The starting design was a 63-residue minibinder that lay with one of its strands paired to a strand of its target, a bacterial DUF600 family protein.

Target: MTPEIQQLQQTIAQGVYDALPDDGWIQAQYSLLTITLFAEEIGHYLPENRKPVYFTIEDEASDAFHELRTKMAALHENGHAWYTATFTLTPDGNFKFDFIYDELPAFEIIPSPDKWADEFRTYPRPELQDLVPQQPKL

Starting design: HINEYRVIISPTGNPDEFEVEVRDDDGNVEKVRMDREDLKRLIREVAEIAKKENIPFRIVYVF

Computed backbone of the complex, before any changes:
């Protein structure tokens, strides 16, 4: 892990921590689903009663999360970028990231075909191009 | 019957201005242009509504 990636991860972790209540939570998760020109962010924490509470993070942490993708792709052996990253934080300050490289992001809003075309121009993945979701016909 | 609120954020030509839409699964709120501080305030309001209604929300960036 490079110092630059470590710093980005710490910035994200701090941003998530800052968005949470001082106590009363047992786990937080923040996910970025993304291609180059379209992204969805969703986060929740679990209080002790396990009823999720949804939250968002400040611009600095969100920007660091997006930059993490670019920096990790630059270091990837094949130049691949991940499509989904999930950050998990516990109150003891321990955190982890989980990255999905081989499944296209499961967006709730389907991006237009030009956004997918741009993604595959930037990060070619011929084996995934046939898996792009189709928009329902009207 | 509302499953999720979405705050959809697009750039304008101005780095301090955003085109913003808030919608649920079934409907849309009119697109409005706002600055960064107004956007932060809106996101906070949506988060509070979502918490009160026990409904998820997500942020969507269109670049």
């Amino acid at each position: 892990m490079t110092p630059e990636i470590q710093q980005l991860q710490q910035t994200i972790a701090q941003g998530v921590y800052d968005a949470l209540p001082d106590d009363g939570w047992i786990q937080a998760q923040y996910s970025l689903l993304t291609i180059t020109l379209f992204a969805e962010e969703i986060g929740h924490y679990l209080p002790e009663n396990r009823k999720p509470v949804y939250f968002t993070i400040e611009d600095e942490a969100s920007d660091a999360f997006h930059e993490l993708r670019t920096k990790m792709a630059a270091l990837h052996e094949n130049g691949h970028a991940w499509y989904t990253a999930t950050f998990t934080l516990t109150p003891d300050g321990n955190f982890k990231f989980d990255f999905i490289y081989d499944e296209l992001p499961a967006f709730e809003i389907i991006p237009s075909p030009d956004k997918w075309a741009d993604e595959f121009r930037t990060y070619p993945r011929p084996e995934l191009q046939d898996l792009v979701p189709q928009q329902p016909k009207l | 019957h509302i499953n999720e609120y979405r705050v959809i954020i697009s750039p304008t030509g101005n780095p301090d201005e955003f085109e913003v839409e808030v919608r649920d699964d079934d409907g849309n709120v009119e697109k409005v242009r706002m600055d960064r501080e107004d956007l932060k305030r809106l996101i906070r309001e949506v988060a509070e509504i979502a918490k009160k209604e026990n409904i998820p929300f997500r942020i969507v960036y269109v670049f």

All structures here were computed, and every change in binding is a prediction rather than a measurement.

The binder's fourth strand and tail made the pairing, with backbone hydrogen bonds from I59, Y61 and F63 to target E41, A39 and L37, respectively. Binder V60 and V62 rested on target F38, while P56 and F57 lay against target Y54. Much of the surrounding surface was acidic, and binder R6, R36 and R58 formed salt bridges with target E108, D59 and E40, in that order. This was the first working design.

## Variant 1: R58->F

R58->F, in the fourth strand, scored far below the working design. Phenylalanine kept arginine's contacts with target I42 and E108 but lost both the packing and the salt bridge with E40. A large nonpolar ring may be a poor neighbour for these glutamates, which favor water or polar partners.

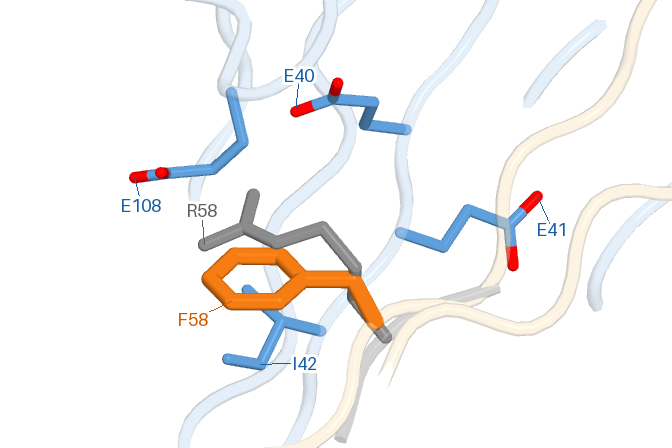
R58->F, with the old side chain gray, the new one orange, and target E40, E41, I42 and E108 blue. These views use one predicted model apiece and draw its polar contacts as dashes; the discussion ignores those that don't recur across predictions.

## Variant 2: Y61->I

Further along the strand, Y61->I left predicted binding about the same. The backbone hydrogen bond to target A39 survived, while tyrosine's packing against target E41 disappeared. The ring apparently offered little advantage over isoleucine.

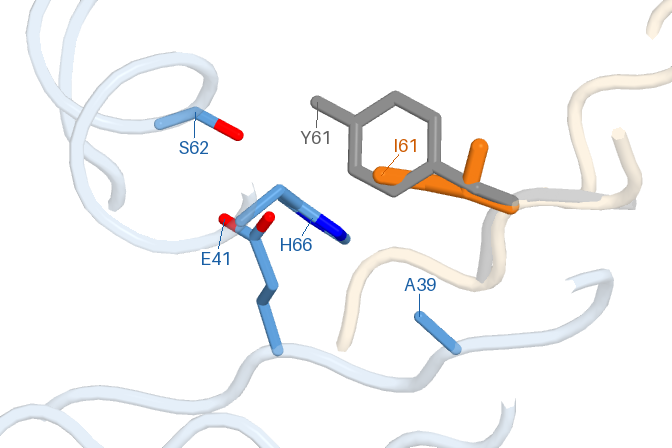
Y61->I beside target A39, E41, S62 and H66.

## Variant 3: I8->Y

I8->Y, in the first strand, scored level with the working design. Both side chains leaned on target I109, and contacts elsewhere shifted without net benefit. Like the other neutral mutations, it was not carried forward.

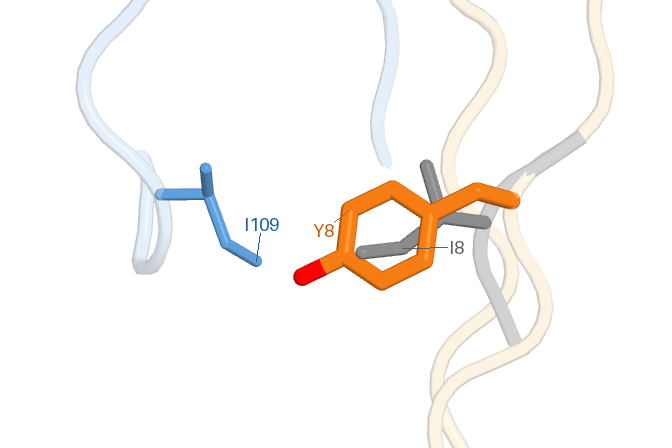
I8->Y beside target I109.

## Variant 4: P56->F and F63->T

Together, P56->F in the fourth strand and F63->T at the C-terminus were predicted to diminish binding greatly. Proline had touched target Y54, and the terminal phenylalanine had rested on target L37 and H66. The variant could not be placed reliably on the target, so its contacts were unknown, and neither mutation could be blamed alone.

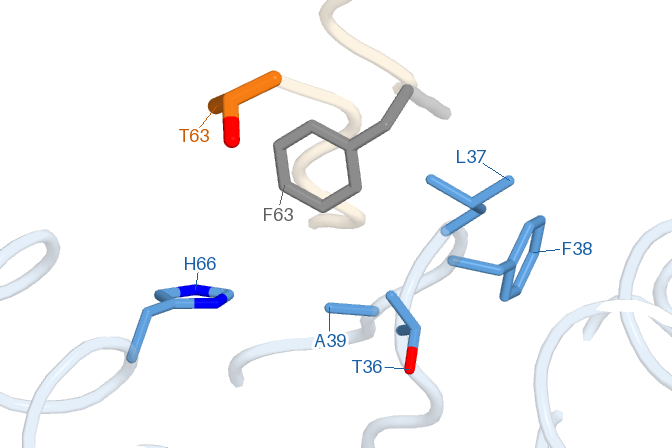
F63->T, with the variant overlaid on the earlier pose, near target L37, F38 and H66.

## Variant 5: E4->H and I59->H

The pairing of E4->H in the first strand with I59->H in the fourth scored far below the working design. Binder E4 had sat near the like charge of target E108, and the backbone of I59 had bonded to target E41. No dependable binding arrangement emerged. Losing a strand-favoring isoleucine may have outweighed any relief of repulsion, but the mutations were not tested separately.

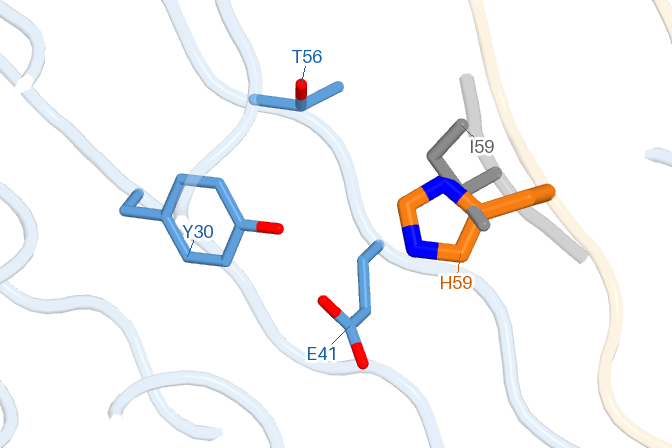
I59->H near target Y30, E41 and T56.

## Variant 6: K40->A

In the binder's helix, K40->A made little difference to predicted binding. Lysine had only grazed target E58 and D59, and alanine made no lasting contact. Binder R44 gained a salt bridge to target E58, which may have offset any small loss.

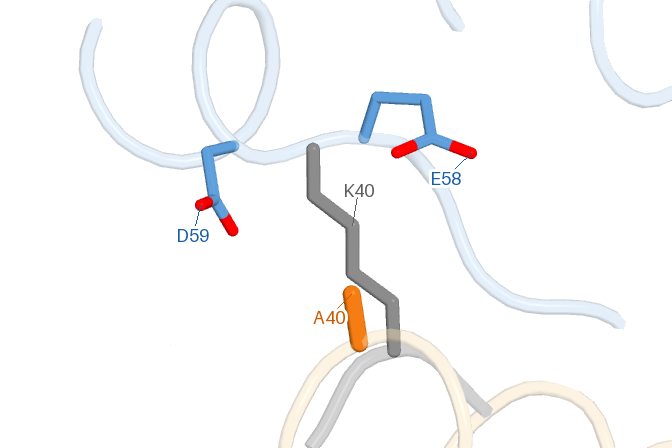
K40->A near target E58 and D59.

## Variant 7: F63->R

F63->R scored about even with the working design. Arginine preserved the terminal backbone hydrogen bonds to target L37 and K115 and still lay against L37. It exchanged the ring's packing on target H66 for a hydrogen bond, seemingly a fair trade.

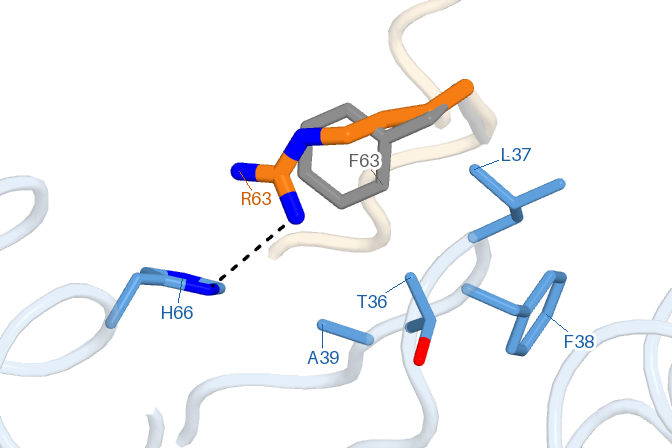
F63->R with target L37, F38 and H66.

## Variant 8: F63->L

With F63->L, predicted binding was essentially unchanged. Leucine retained the backbone bond and packing with target L37 but gave up the contacts with H66 and K115, suggesting that those were dispensable in this design.

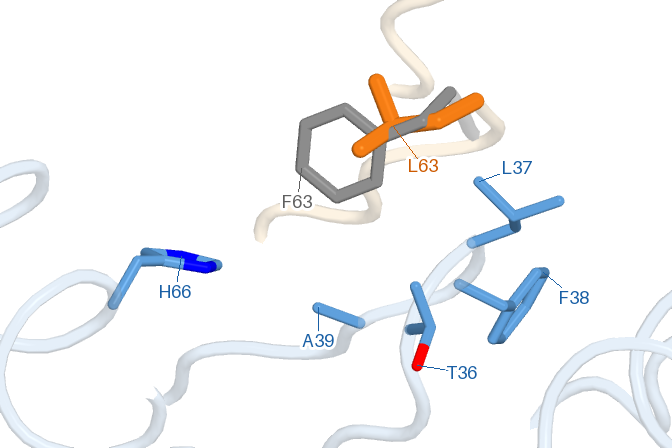
F63->L with target L37, F38 and H66.

## Variant 9: R58->M

R58->M was predicted to diminish binding sharply. Methionine still lay against target E40 and E108, but it lost I42 and could not form arginine's salt bridge with E40. The bridge from binder R6 to target E108 also vanished. As with phenylalanine, a sizeable nonpolar group seemed ill suited to this acidic patch.

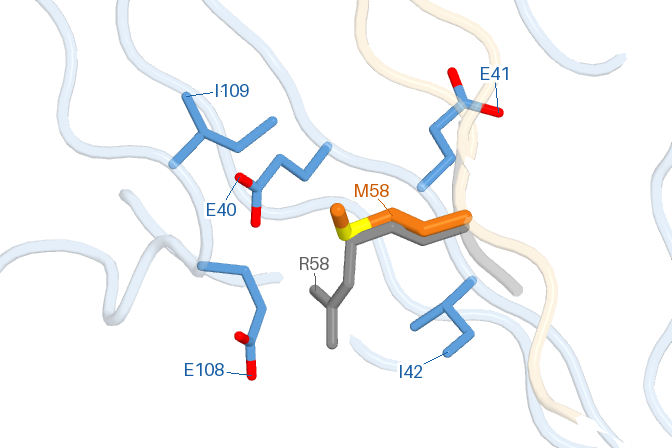
R58->M among target E40, E41, I42, E108 and I109.

## Variant 10: Y61->K

Y61->K scored above the working design and was carried forward. Where tyrosine had simply rested against target E41, lysine formed a salt bridge with it and added a hydrogen bond to target S62, keeping the backbone bond to A39. Since isoleucine had changed little here, the gain probably came from a flexible, positively charged side chain reaching polar partners.

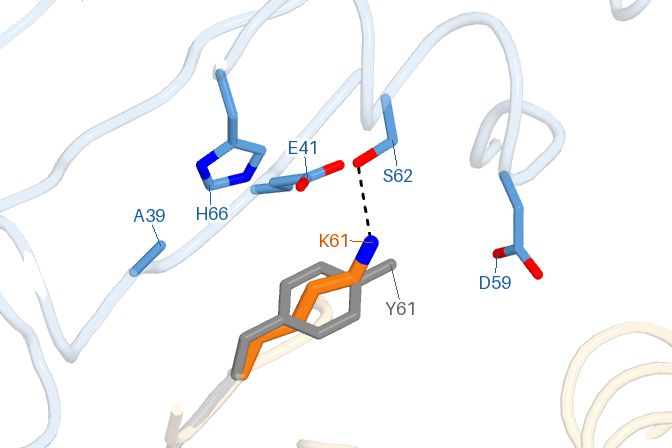
Y61->K among target A39, E41, D59, S62 and H66.

## Variant 11: V60->R

V60->R, in the fourth strand, scored far below the new working design. Valine had nestled against target F38 and E40, whereas the arginine variant found no trustworthy placement. A compact, beta-branched residue suits a paired strand, and arginine may have been too bulky despite the negative charge nearby.

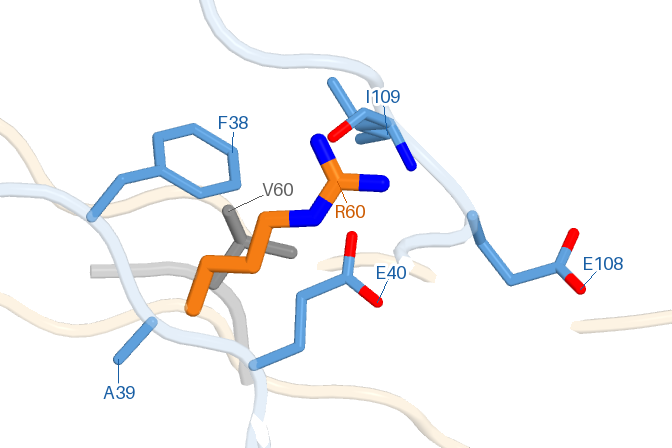
V60->R, with the variant overlaid on the earlier pose, near target F38, E40, E108 and I109.

## Variant 12: R6->I and P56->K

R6->I in the first strand and P56->K in the fourth were jointly predicted to boost binding, and both entered the working design. Isoleucine surrendered the salt bridge to target E108 but stayed against I109. Lysine kept proline's contact with target Y54 and also reached I42, while binder R58 ceased to pack against target E40. A better nonpolar match to I109 could have helped, as could removing proline from a strand, but the contributions could not be separated.

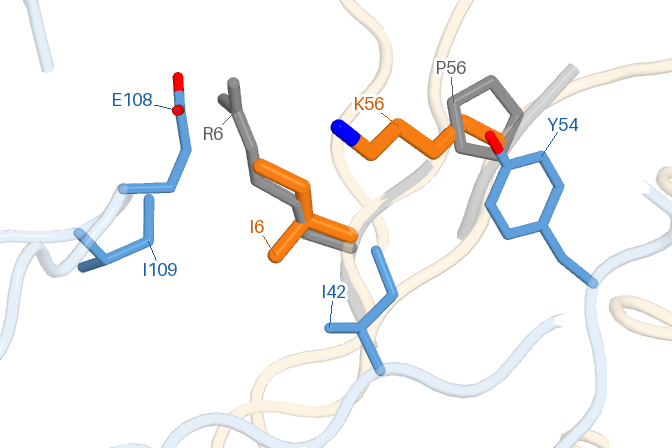
R6->I and P56->K with target I42, Y54, E108 and I109.

## Variant 13: F57->L

The fourth-strand mutation F57->L scored above the working design and was kept. Phenylalanine had spread across target Y54, F55 and T56, whereas leucine touched only T56. The contacts did not explain the gain, although a smaller side chain may have fitted with less strain.

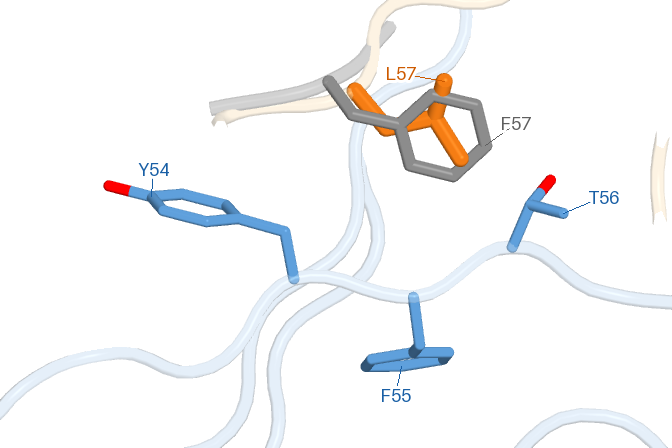
F57->L beside target Y54, F55 and T56.

## Variant 14: I55->L and F63->L

Combining I55->L, in the loop before the fourth strand, with F63->L was predicted to diminish binding. Either residue at binder position 55 only brushed target Y54, while L63 again lost target H66 and K115. F63->L alone had been neutral, which cast suspicion on I55->L or the combination, though that earlier test used a different working design.

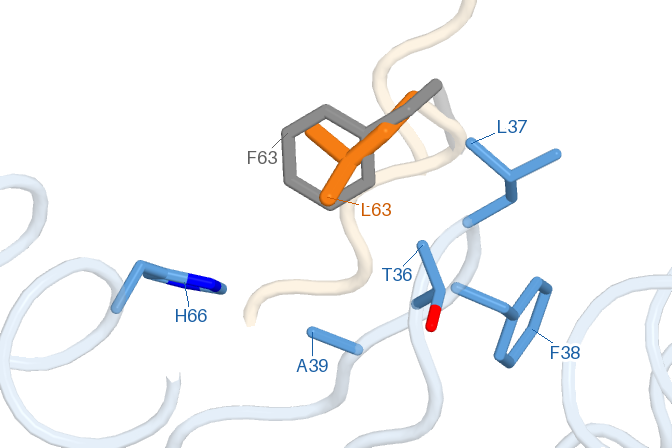
F63->L near target T36, L37 and H66.

## Variant 15: F63->V

F63->V scored on a par with the working design. Valine lost the ring's contact with target H66 but kept the packing on L37 and the backbone bonds to L37 and K115. An aromatic side chain again appeared unnecessary at the terminus.

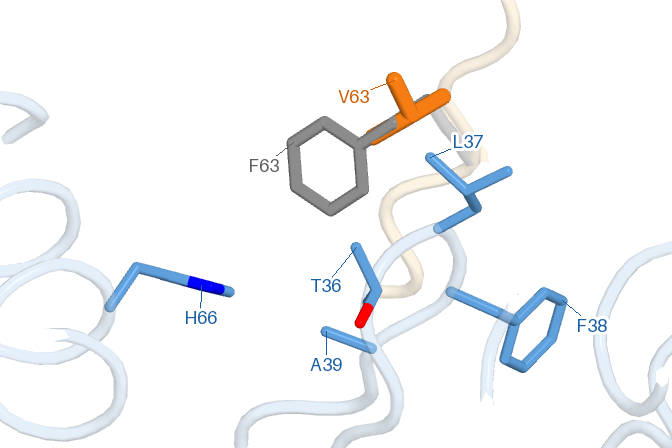
F63->V near target L37, F38 and H66.

## Variant 16: K61->M

K61->M was predicted to diminish binding severely. Methionine resembles lysine in shape but lacks the charged tip that had engaged target E41 and S62, and no reliable complex was obtained. This supported a role for the charge without explaining the size of the drop, since uncharged tyrosine and isoleucine had both allowed docking earlier.

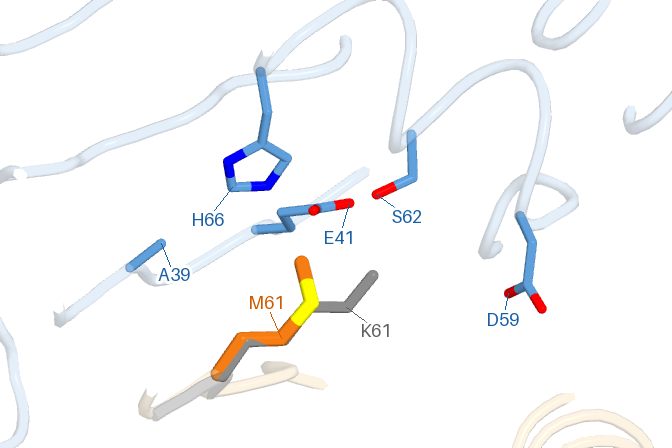
K61->M among target A39, E41, D59, S62 and H66.

## Variant 17: R58->T

R58->T left predicted binding roughly where it was. Arginine's salt bridge to target E40 and packing on I42 and E108 gave way to glancing contacts, while binder I6 gained a contact with E108. The bridge was therefore not essential in this design. Small, polar, strand-favoring threonine may have avoided a penalty paid by phenylalanine and methionine, although those were tested in the starting design.

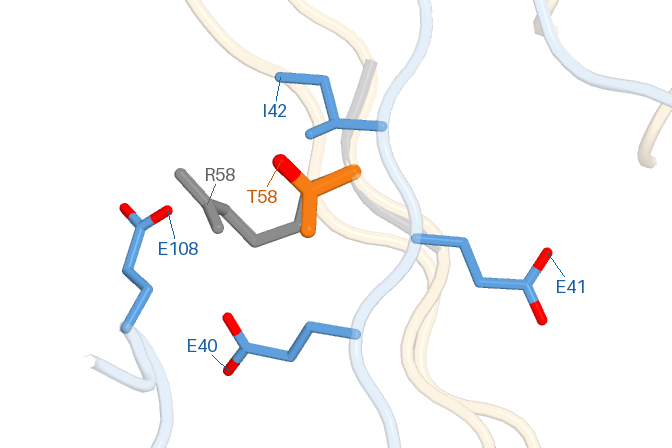
R58->T among target E40, E41, I42 and E108.

## Variant 18: I6->W and K51->M

I6->W in the first strand, with K51->M in the helix, scored far below the working design. The binder sat differently: position 6 moved from target I109 to D59, and position 51 from target V53 to D114. Tryptophan's bulk or the loss of lysine's charge might have unsettled the original fit, but neither was tested alone.

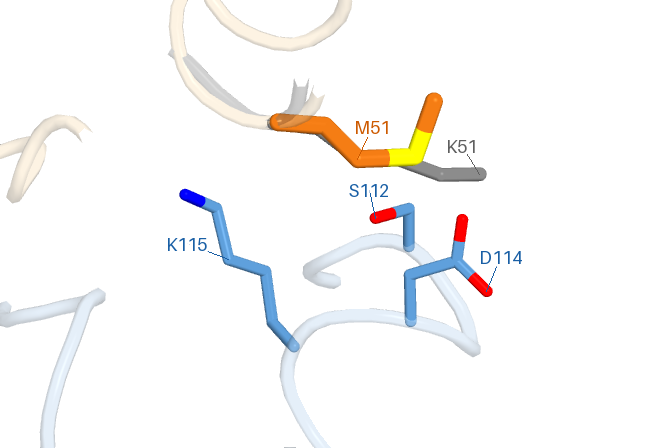
K51->M, with the old binder overlaid on the new pose, near target S112, D114 and K115.

## The resulting design

The best design was variant 13, which carried R6->I, P56->K, F57->L and Y61->K. It scored far above the start, and its interface was predicted with confidence.

Final design: HINEYIVIISPTGNPDEFEVEVRDDDGNVEKVRMDREDLKRLIREVAEIAKKENIKLRIVKVF

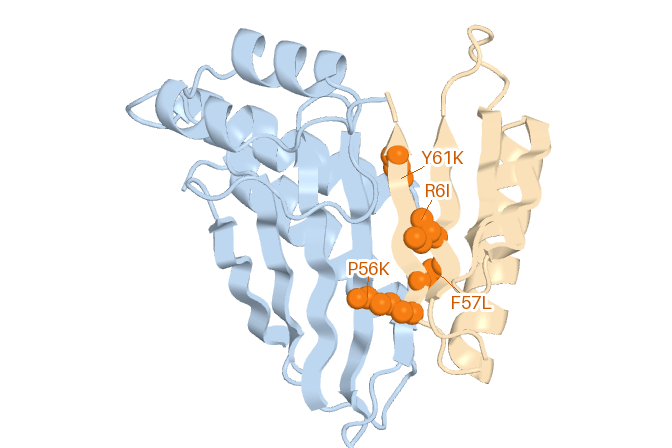
The final complex, with the target pale blue, the binder pale orange and side chains that differ from the start as orange spheres.

## What the target wants

The predictions favored a binder whose backbone at positions 59, 61 and 63 paired with target E41, A39 and L37, with compact valines at 60 and 62 against target F38. The clearest side-chain preferences were lysine at 61, reaching target E41 and S62, and leucine over phenylalanine at 57, against target T56. Isoleucine at 6 and lysine at 56, facing target I109 and Y54, were favored as a pair.

Binder position 58 accepted arginine or threonine, while 8, 40 and 63 tolerated the single mutations tried. The choices to avoid, by these predictions, were large nonpolar residues at 58, arginine at 60 and methionine at 61. Even on this acidic surface, added positive charge appeared useful only where the side chain had room and the strand pairing stayed intact.